A nanobody against a Chryseobacterium nuclease

A phenylalanine ends the target's chain, its aromatic ring following two isoleucines in a hydrophobic tail. That tail and the neighbouring helices form the binding site on this Chryseobacterium protein, a member of the HNH/ENDO VII nuclease superfamily.

Target sequence: MAKEFEQAHHLIPIELITNQKVGEFIRKAINGGFEFNGKINAKWLKQFSSKFEHLKDGVHASHPQYTNRVVDFIENTVKTELGKSLSQVSKQEAKEVLEIVSQSLDEIITVNKNMKINDIIF

Starting nanobody: QVQLVESGGGLVQAGGSLRLSCAASGFTSDFVIMYWYRQAPGKEREWVAAIRTGNDRIEYADSVKGRFTISRDNAKNTVYLQMNSLKPEDTAVYYCYVHRRGGYWGQGTQVTVSA

Every structure and binding outcome here is computed, with no measurement behind it. Residues are numbered sequentially along each chain, not by an antibody scheme. Each step mutates the nanobody and compares the result with the running best, initially the starting design.

Tyr97 to Ser, in CDR3: good idea or bad idea for binding? Prediction: a bad idea, as binding drops. Tyrosine only grazes target Val111, and the serine variant has no reliable modelled pose. So light a contact hardly explains the loss, though the ring may help support the loop. Tyr97 stays.

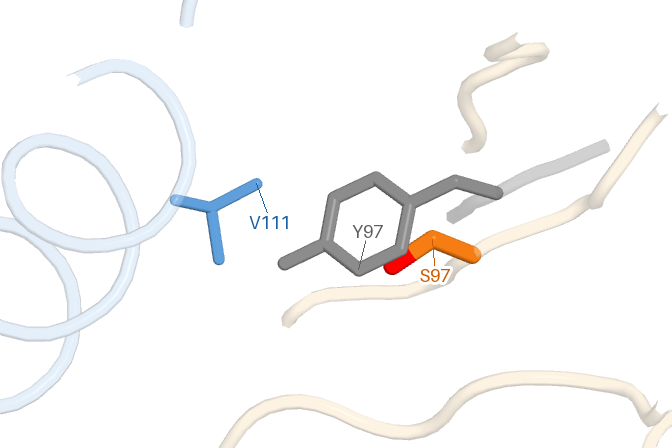
Tyr97 to Ser near target Val111, with the old side chain gray, the new one orange and target residues blue. Throughout, dashed lines are the polar contacts of just the one model drawn; some don't hold up in repeat predictions, and the text doesn't count them.

Would you expect Arg100 to Leu, in CDR3, to loosen the nanobody's hold? Prediction: yes, it loosens. Arginine just brushes target Thr80, and with leucine the complex cannot be placed with confidence. Target Glu81 is next door, so losing the positive charge may matter. Arg100 stays.

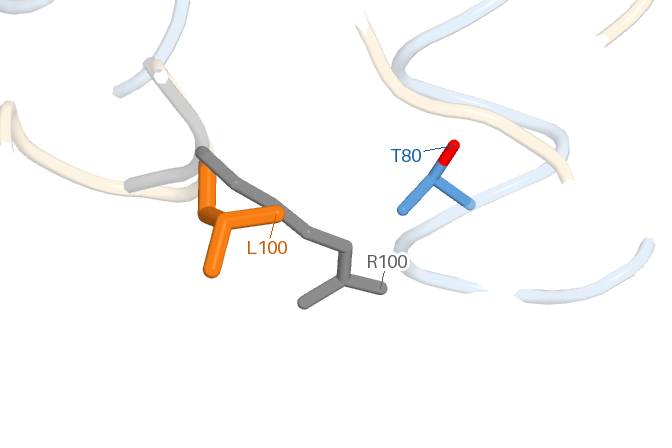
Arg100 to Leu near target Thr80.

Would His99 to Lys, in CDR3, tighten or loosen the grip? Prediction: loosen it greatly. Histidine rests against target Ser104, Glu107 and Ile108 and hydrogen bonds to Glu107. Lysine could in principle pair with that glutamate, yet no dependable pose emerges. A compact ring with polar edges probably fits this helix better than a flexible chain, and His99 is kept.

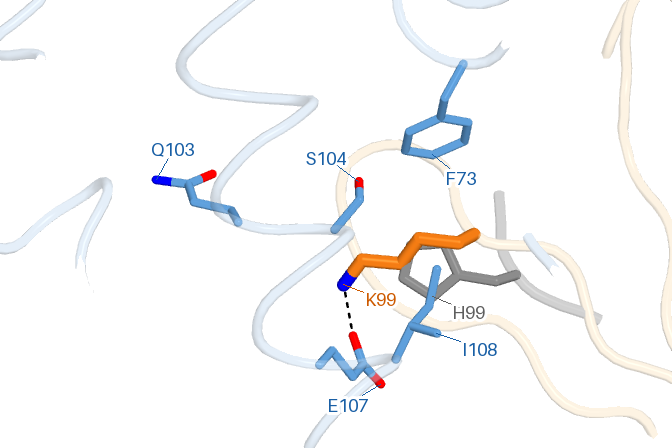
His99 to Lys among target Phe73, Ser104, Glu107 and Ile108.

Is the Gly102 to Arg variant, changed in CDR3, going to bind worse? Prediction: no, better. Both residues make only glancing contact with target Glu107, but the binder's His99 gains a hydrogen bond to target Ser104. The benefit may come from positive charge near an acidic residue, or from a subtly reshaped loop. This variant becomes the running best.

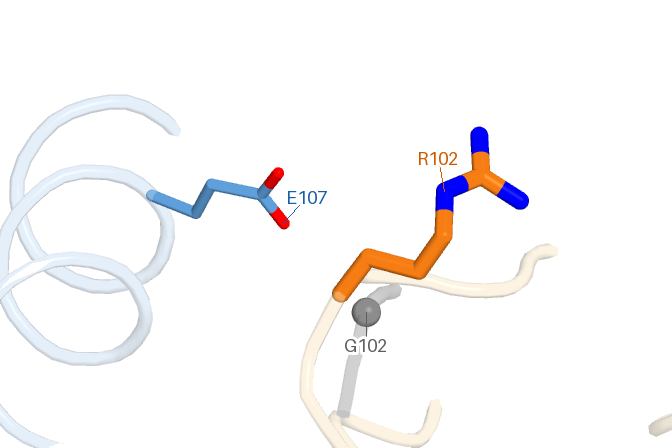
Gly102 to Arg near target Glu107.

Can you tell me whether Arg57 to Phe, in CDR2, improves affinity? Prediction: no, affinity is about steady. Arginine sits close to the like charge of target Arg69, whereas phenylalanine lies against target Ile121. Trading a repulsion for a hydrophobic contact sounds helpful, and the contacts do not explain why it brings no clear gain. Arg57 remains.

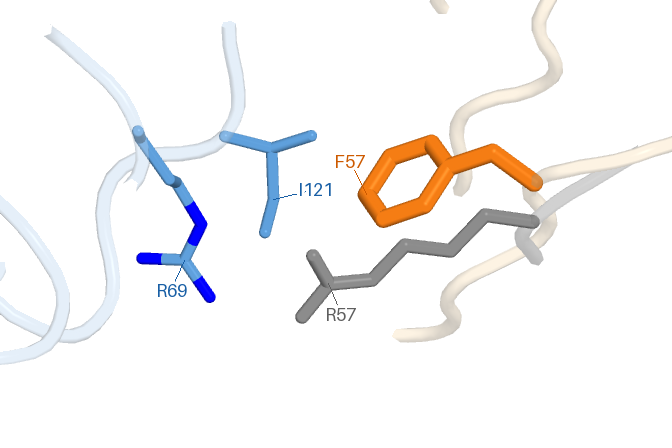
Arg57 to Phe with target Arg69 and Ile121.

With Arg100 to Ile in CDR3, would you call the result a stronger or weaker binder? Prediction: weaker. Arginine lightly touches target Thr80 and Glu81, while isoleucine finds no lasting partner. Elsewhere, the binder's Glu44 loses a hydrogen bond to target Asn114. As with leucine, a hydrophobic side chain seems a poor substitute beside a glutamate, so Arg100 stays.

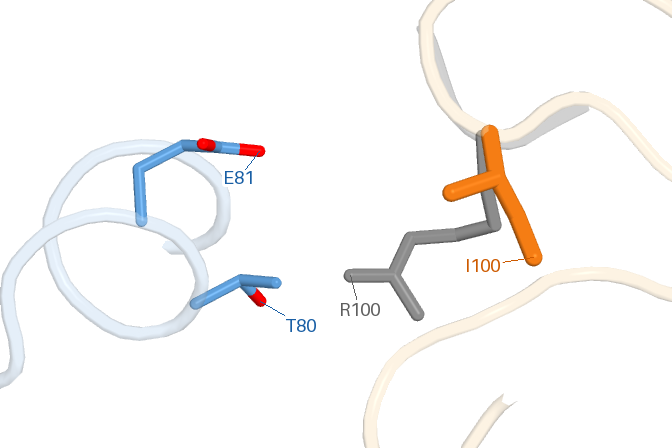
Arg100 to Ile near target Thr80 and Glu81.

Take Arg52 to Ile in CDR2, with His99 to Asn, Arg101 to Gly and Gly103 to Lys in CDR3: a good idea or a bad one? Prediction: bad, with a large drop in binding. In the running best, Arg52 hydrogen bonds to the backbone of target Phe122, and His99 to target Ser104 and Glu107. Arg101 forms a salt bridge with target Glu81 and leans on target Ile100, while the backbone of Gly103 bonds to target Glu107. The variant has no trustworthy pose. Disturbing so much polar pairing could explain that, but no single mutation can be blamed, and none is kept.

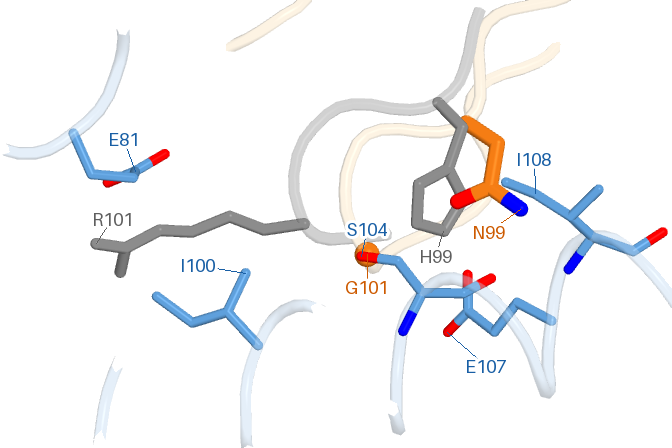
His99 to Asn and Arg101 to Gly, laid onto the earlier design's pose, with target Glu81, Ile100, Ser104, Glu107 and Ile108.

Would you expect Phe31 to Asn and Ile33 to Phe in CDR1, with His99 to Leu and Gly103 to Arg in CDR3, to loosen the hold? Prediction: yes, it loosens. Beforehand, Phe31 lies against target Asn76 and Lys79, Ile33 meets target Ile121 and Phe122, and His99 and Gly103 bond to the helix carrying target Glu107. Afterwards the pose is uncertain. Leucine cannot make histidine's hydrogen bonds, though any of these mutations could contribute. All are set aside.

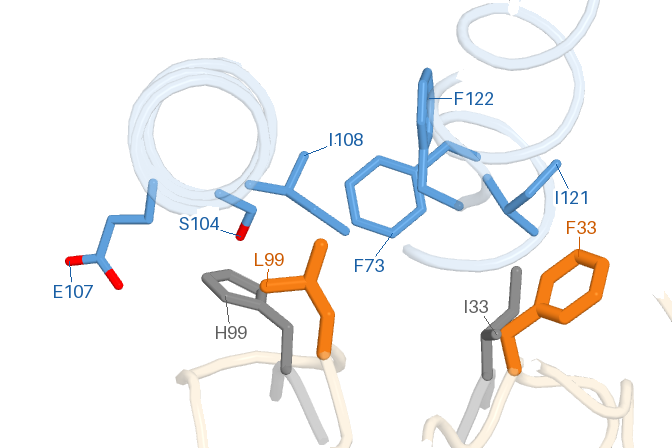
His99 to Leu and Ile33 to Phe with target Phe73, Ser104, Glu107, Ile108, Ile121 and Phe122.

Does Glu59 to Leu, in CDR2, tighten or loosen the grip? Prediction: it loosens it. Glutamate rests on target Ile121, but leucine settles against target Asp119, and the binder's Glu44 loses its bond to target Asn114. The hydrophobic side chain thus ends up beside a charged one, which may account for the loss. Glu59 stays.

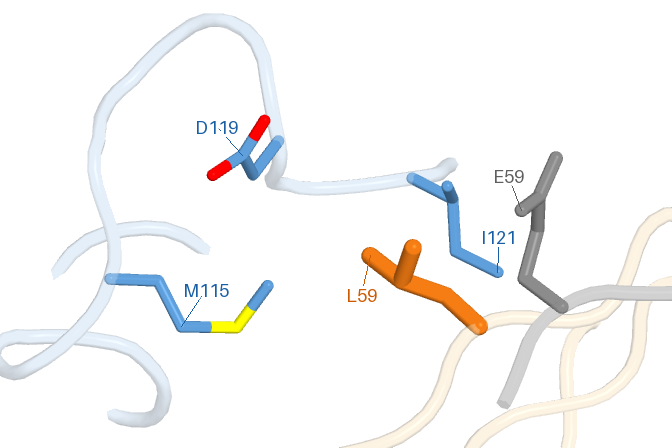
Glu59 to Leu with target Met115, Asp119 and Ile121.

Will the Ile33 to Leu variant, changed in CDR1, bind worse? Prediction: no, better. Isoleucine contacts target Ile121 and Phe122, whereas leucine keeps Phe122 and reaches target Ile108. The backbone of the binder's Arg101 gains a hydrogen bond to target Ser104, although its Phe31 and Tyr37 lose packing on target Asn76 and Val111, respectively. Leucine's different branching probably fits better between helix and tail. It joins the running best.

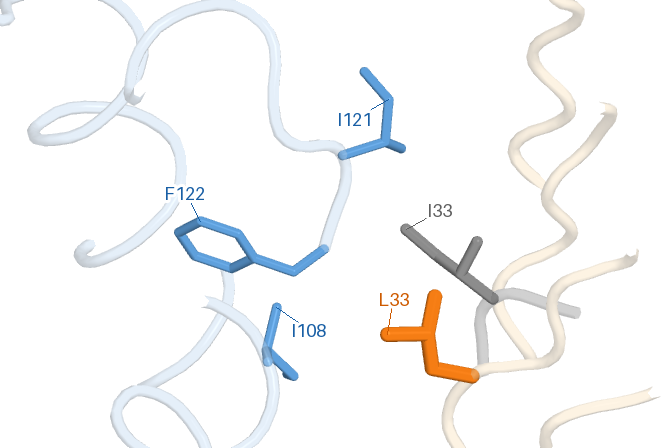
Ile33 to Leu with target Ile108, Ile121 and Phe122.

Could you say whether Leu33 to Tyr in CDR1, with Arg100 to Ser, Arg101 to Lys and Gly103 to Ala in CDR3, improves affinity? Prediction: no, affinity falls sharply. Tyrosine keeps target Phe122 but trades Ile108 for Ile121. Serine gives up the salt bridge that Arg100 now makes with target Glu81. Lys101 still pairs with Glu81 but loses target Ile100 and Ser104, while Ala103 preserves the backbone bond to target Glu107. These losses seem to outweigh gains elsewhere, including a salt bridge from the binder's Glu44 to target Lys113. Their separate costs are unknown, and the set is dropped.

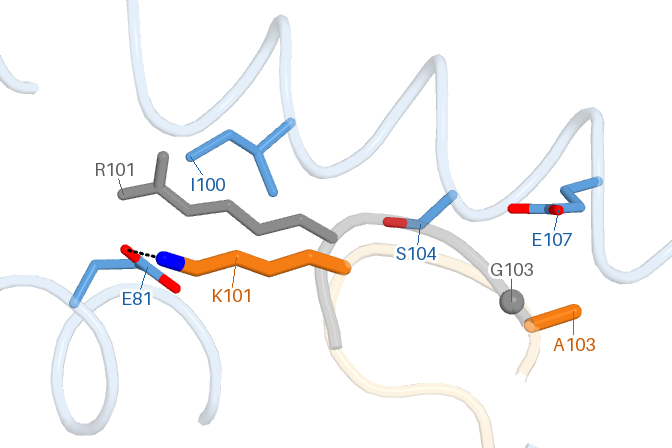
Arg101 to Lys and Gly103 to Ala with target Glu81, Ile100, Ser104 and Glu107.

If Arg102 to Lys is made in CDR3, is the binder stronger or weaker? Prediction: neither, it is comparable. Each side chain only skims target Glu107, and the binder's Phe31 regains contact with target Asn76. Either long, positive residue appears to serve here. Arg102 is retained.

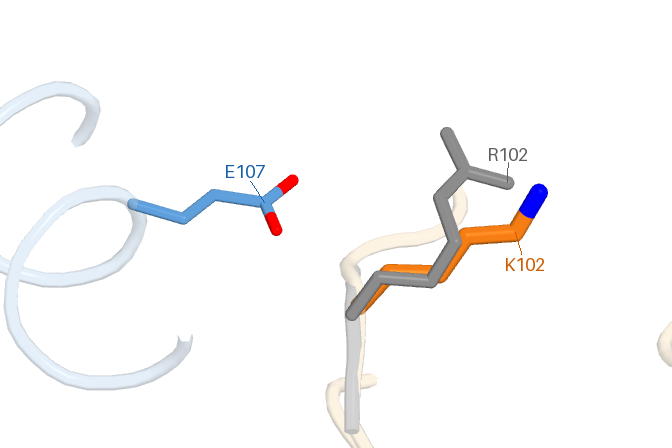
Arg102 to Lys near target Glu107.

How about Tyr97 to Arg in CDR3, good or bad for binding? Prediction: bad, binding declines. Tyrosine now rests on target Val111, and arginine keeps that contact while adding a salt bridge to target Glu107. The binder's Leu33 also reaches target Phe73, and its Arg100 bonds to the backbone of target Thr80. These gains do not explain the result, but together with the serine variant it suggests that the ring itself matters. Tyr97 stays.

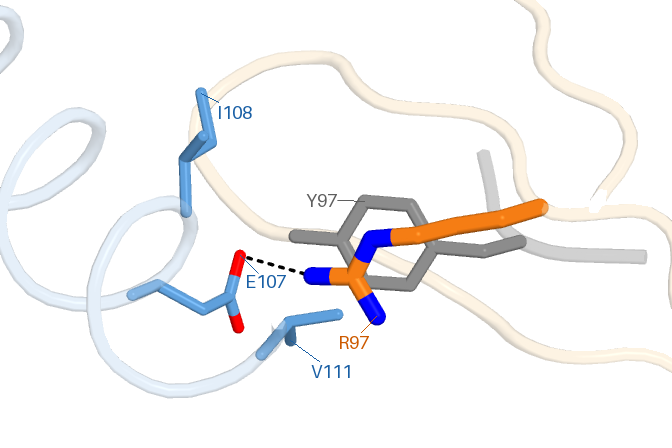
Tyr97 to Arg with target Glu107, Ile108 and Val111.

Should Val32 to Met in CDR1, with Arg52 to Asn, Gly54 to Val and Asn55 to Asp in CDR2, loosen the hold? Prediction: no, it tightens. Where valine just reaches target Thr80, the longer methionine spreads across target Phe73, Asn76 and Thr80. Positions 54 and 55 previously have no stable partner, but Val54 now lies against target Asn76 and Asp55 hydrogen bonds to it. Asn52 only brushes target Asn76 and Phe122, giving up arginine's packing on that ring, and the binder's Arg100 gains a bond to the backbone of target Thr80. Broader coverage of this helix plausibly explains the gain, though the credit belongs to the group. All four enter the running best.

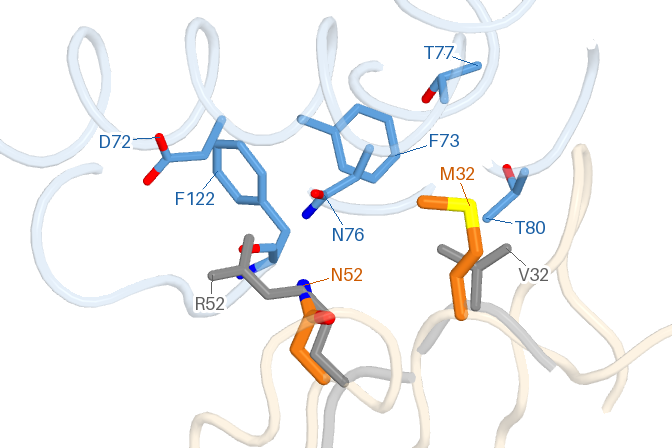
Val32 to Met and Arg52 to Asn with target Phe73, Asn76, Thr80 and Phe122.

Would Ser29 to Leu, in CDR1, tighten or loosen the grip? Prediction: probably neither. Neither residue keeps any contact with the target, so the extra hydrophobic surface apparently has nothing to bury itself against. Ser29 remains.

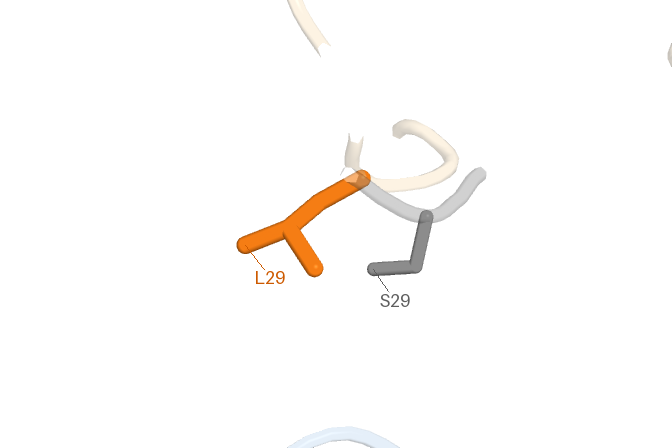
Ser29 to Leu, with no target residue close enough to be drawn.

Is the Asn52 to Thr variant, changed in CDR2, going to bind worse? Prediction: no, about equally. Threonine replaces asparagine's faint contacts with target Asn76 and Phe122 by firmer packing on Phe122. The binder's Tyr35 gains contact with target Val111 and a hydrogen bond to target Asn112. The added contacts bring no clear advantage, and Asn52 stays.

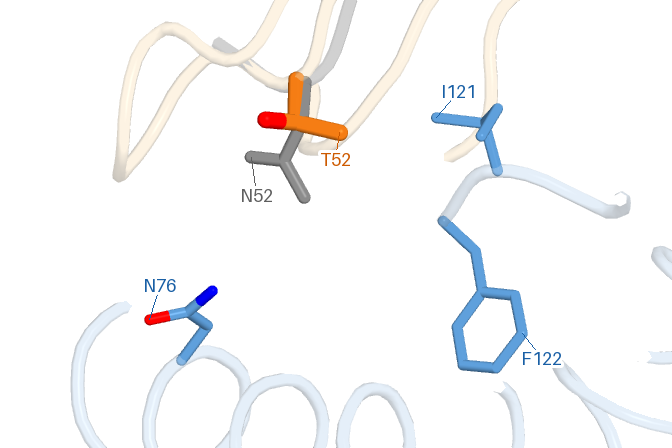
Asn52 to Thr with target Asn76, Ile121 and Phe122.

The best design overall carries Val32 to Met, Ile33 to Leu, Arg52 to Asn, Gly54 to Val, Asn55 to Asp and Gly102 to Arg. It is predicted to bind far better than the starting nanobody, with a confidently modelled interface.

Final nanobody: QVQLVESGGGLVQAGGSLRLSCAASGFTSDFMLMYWYRQAPGKEREWVAAINTVDDRIEYADSVKGRFTISRDNAKNTVYLQMNSLKPEDTAVYYCYVHRRRGYWGQGTQVTVSA

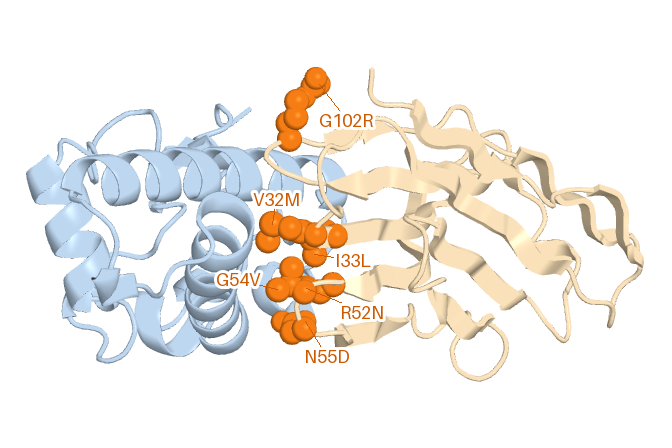
The whole final complex, with the target pale blue, the binder pale orange and side chains that differ from the start as orange spheres.

What, then, does this target want? The predictions favor well-fitted hydrophobic side chains at its tail and adjoining helices, with Leu33 against target Ile108 and Phe122, and Tyr97 on target Val111. The binder's Tyr35, Ala50 and Glu59 surround target Ile121, while its framework Tyr37, Glu44 and Trp47 meet target Asn112, Asn114 and Met115. Around target Asn76, they favor the packing and hydrogen bonding of Met32, Val54 and Asp55, tested only together with Asn52.

In CDR3, they favor histidine at 99 against target Ser104 and Ile108, arginines at 100 and 101 facing target Glu81, and arginine or lysine at 102. The backbone at 103 bonds to target Glu107. They count against replacing His99 or Tyr97, removing the charge at 100, and putting leucine at 59, while the single swaps tried at 29, 52 and 57 make little difference. An added salt bridge or hydrophobic contact does not by itself ensure better predicted binding.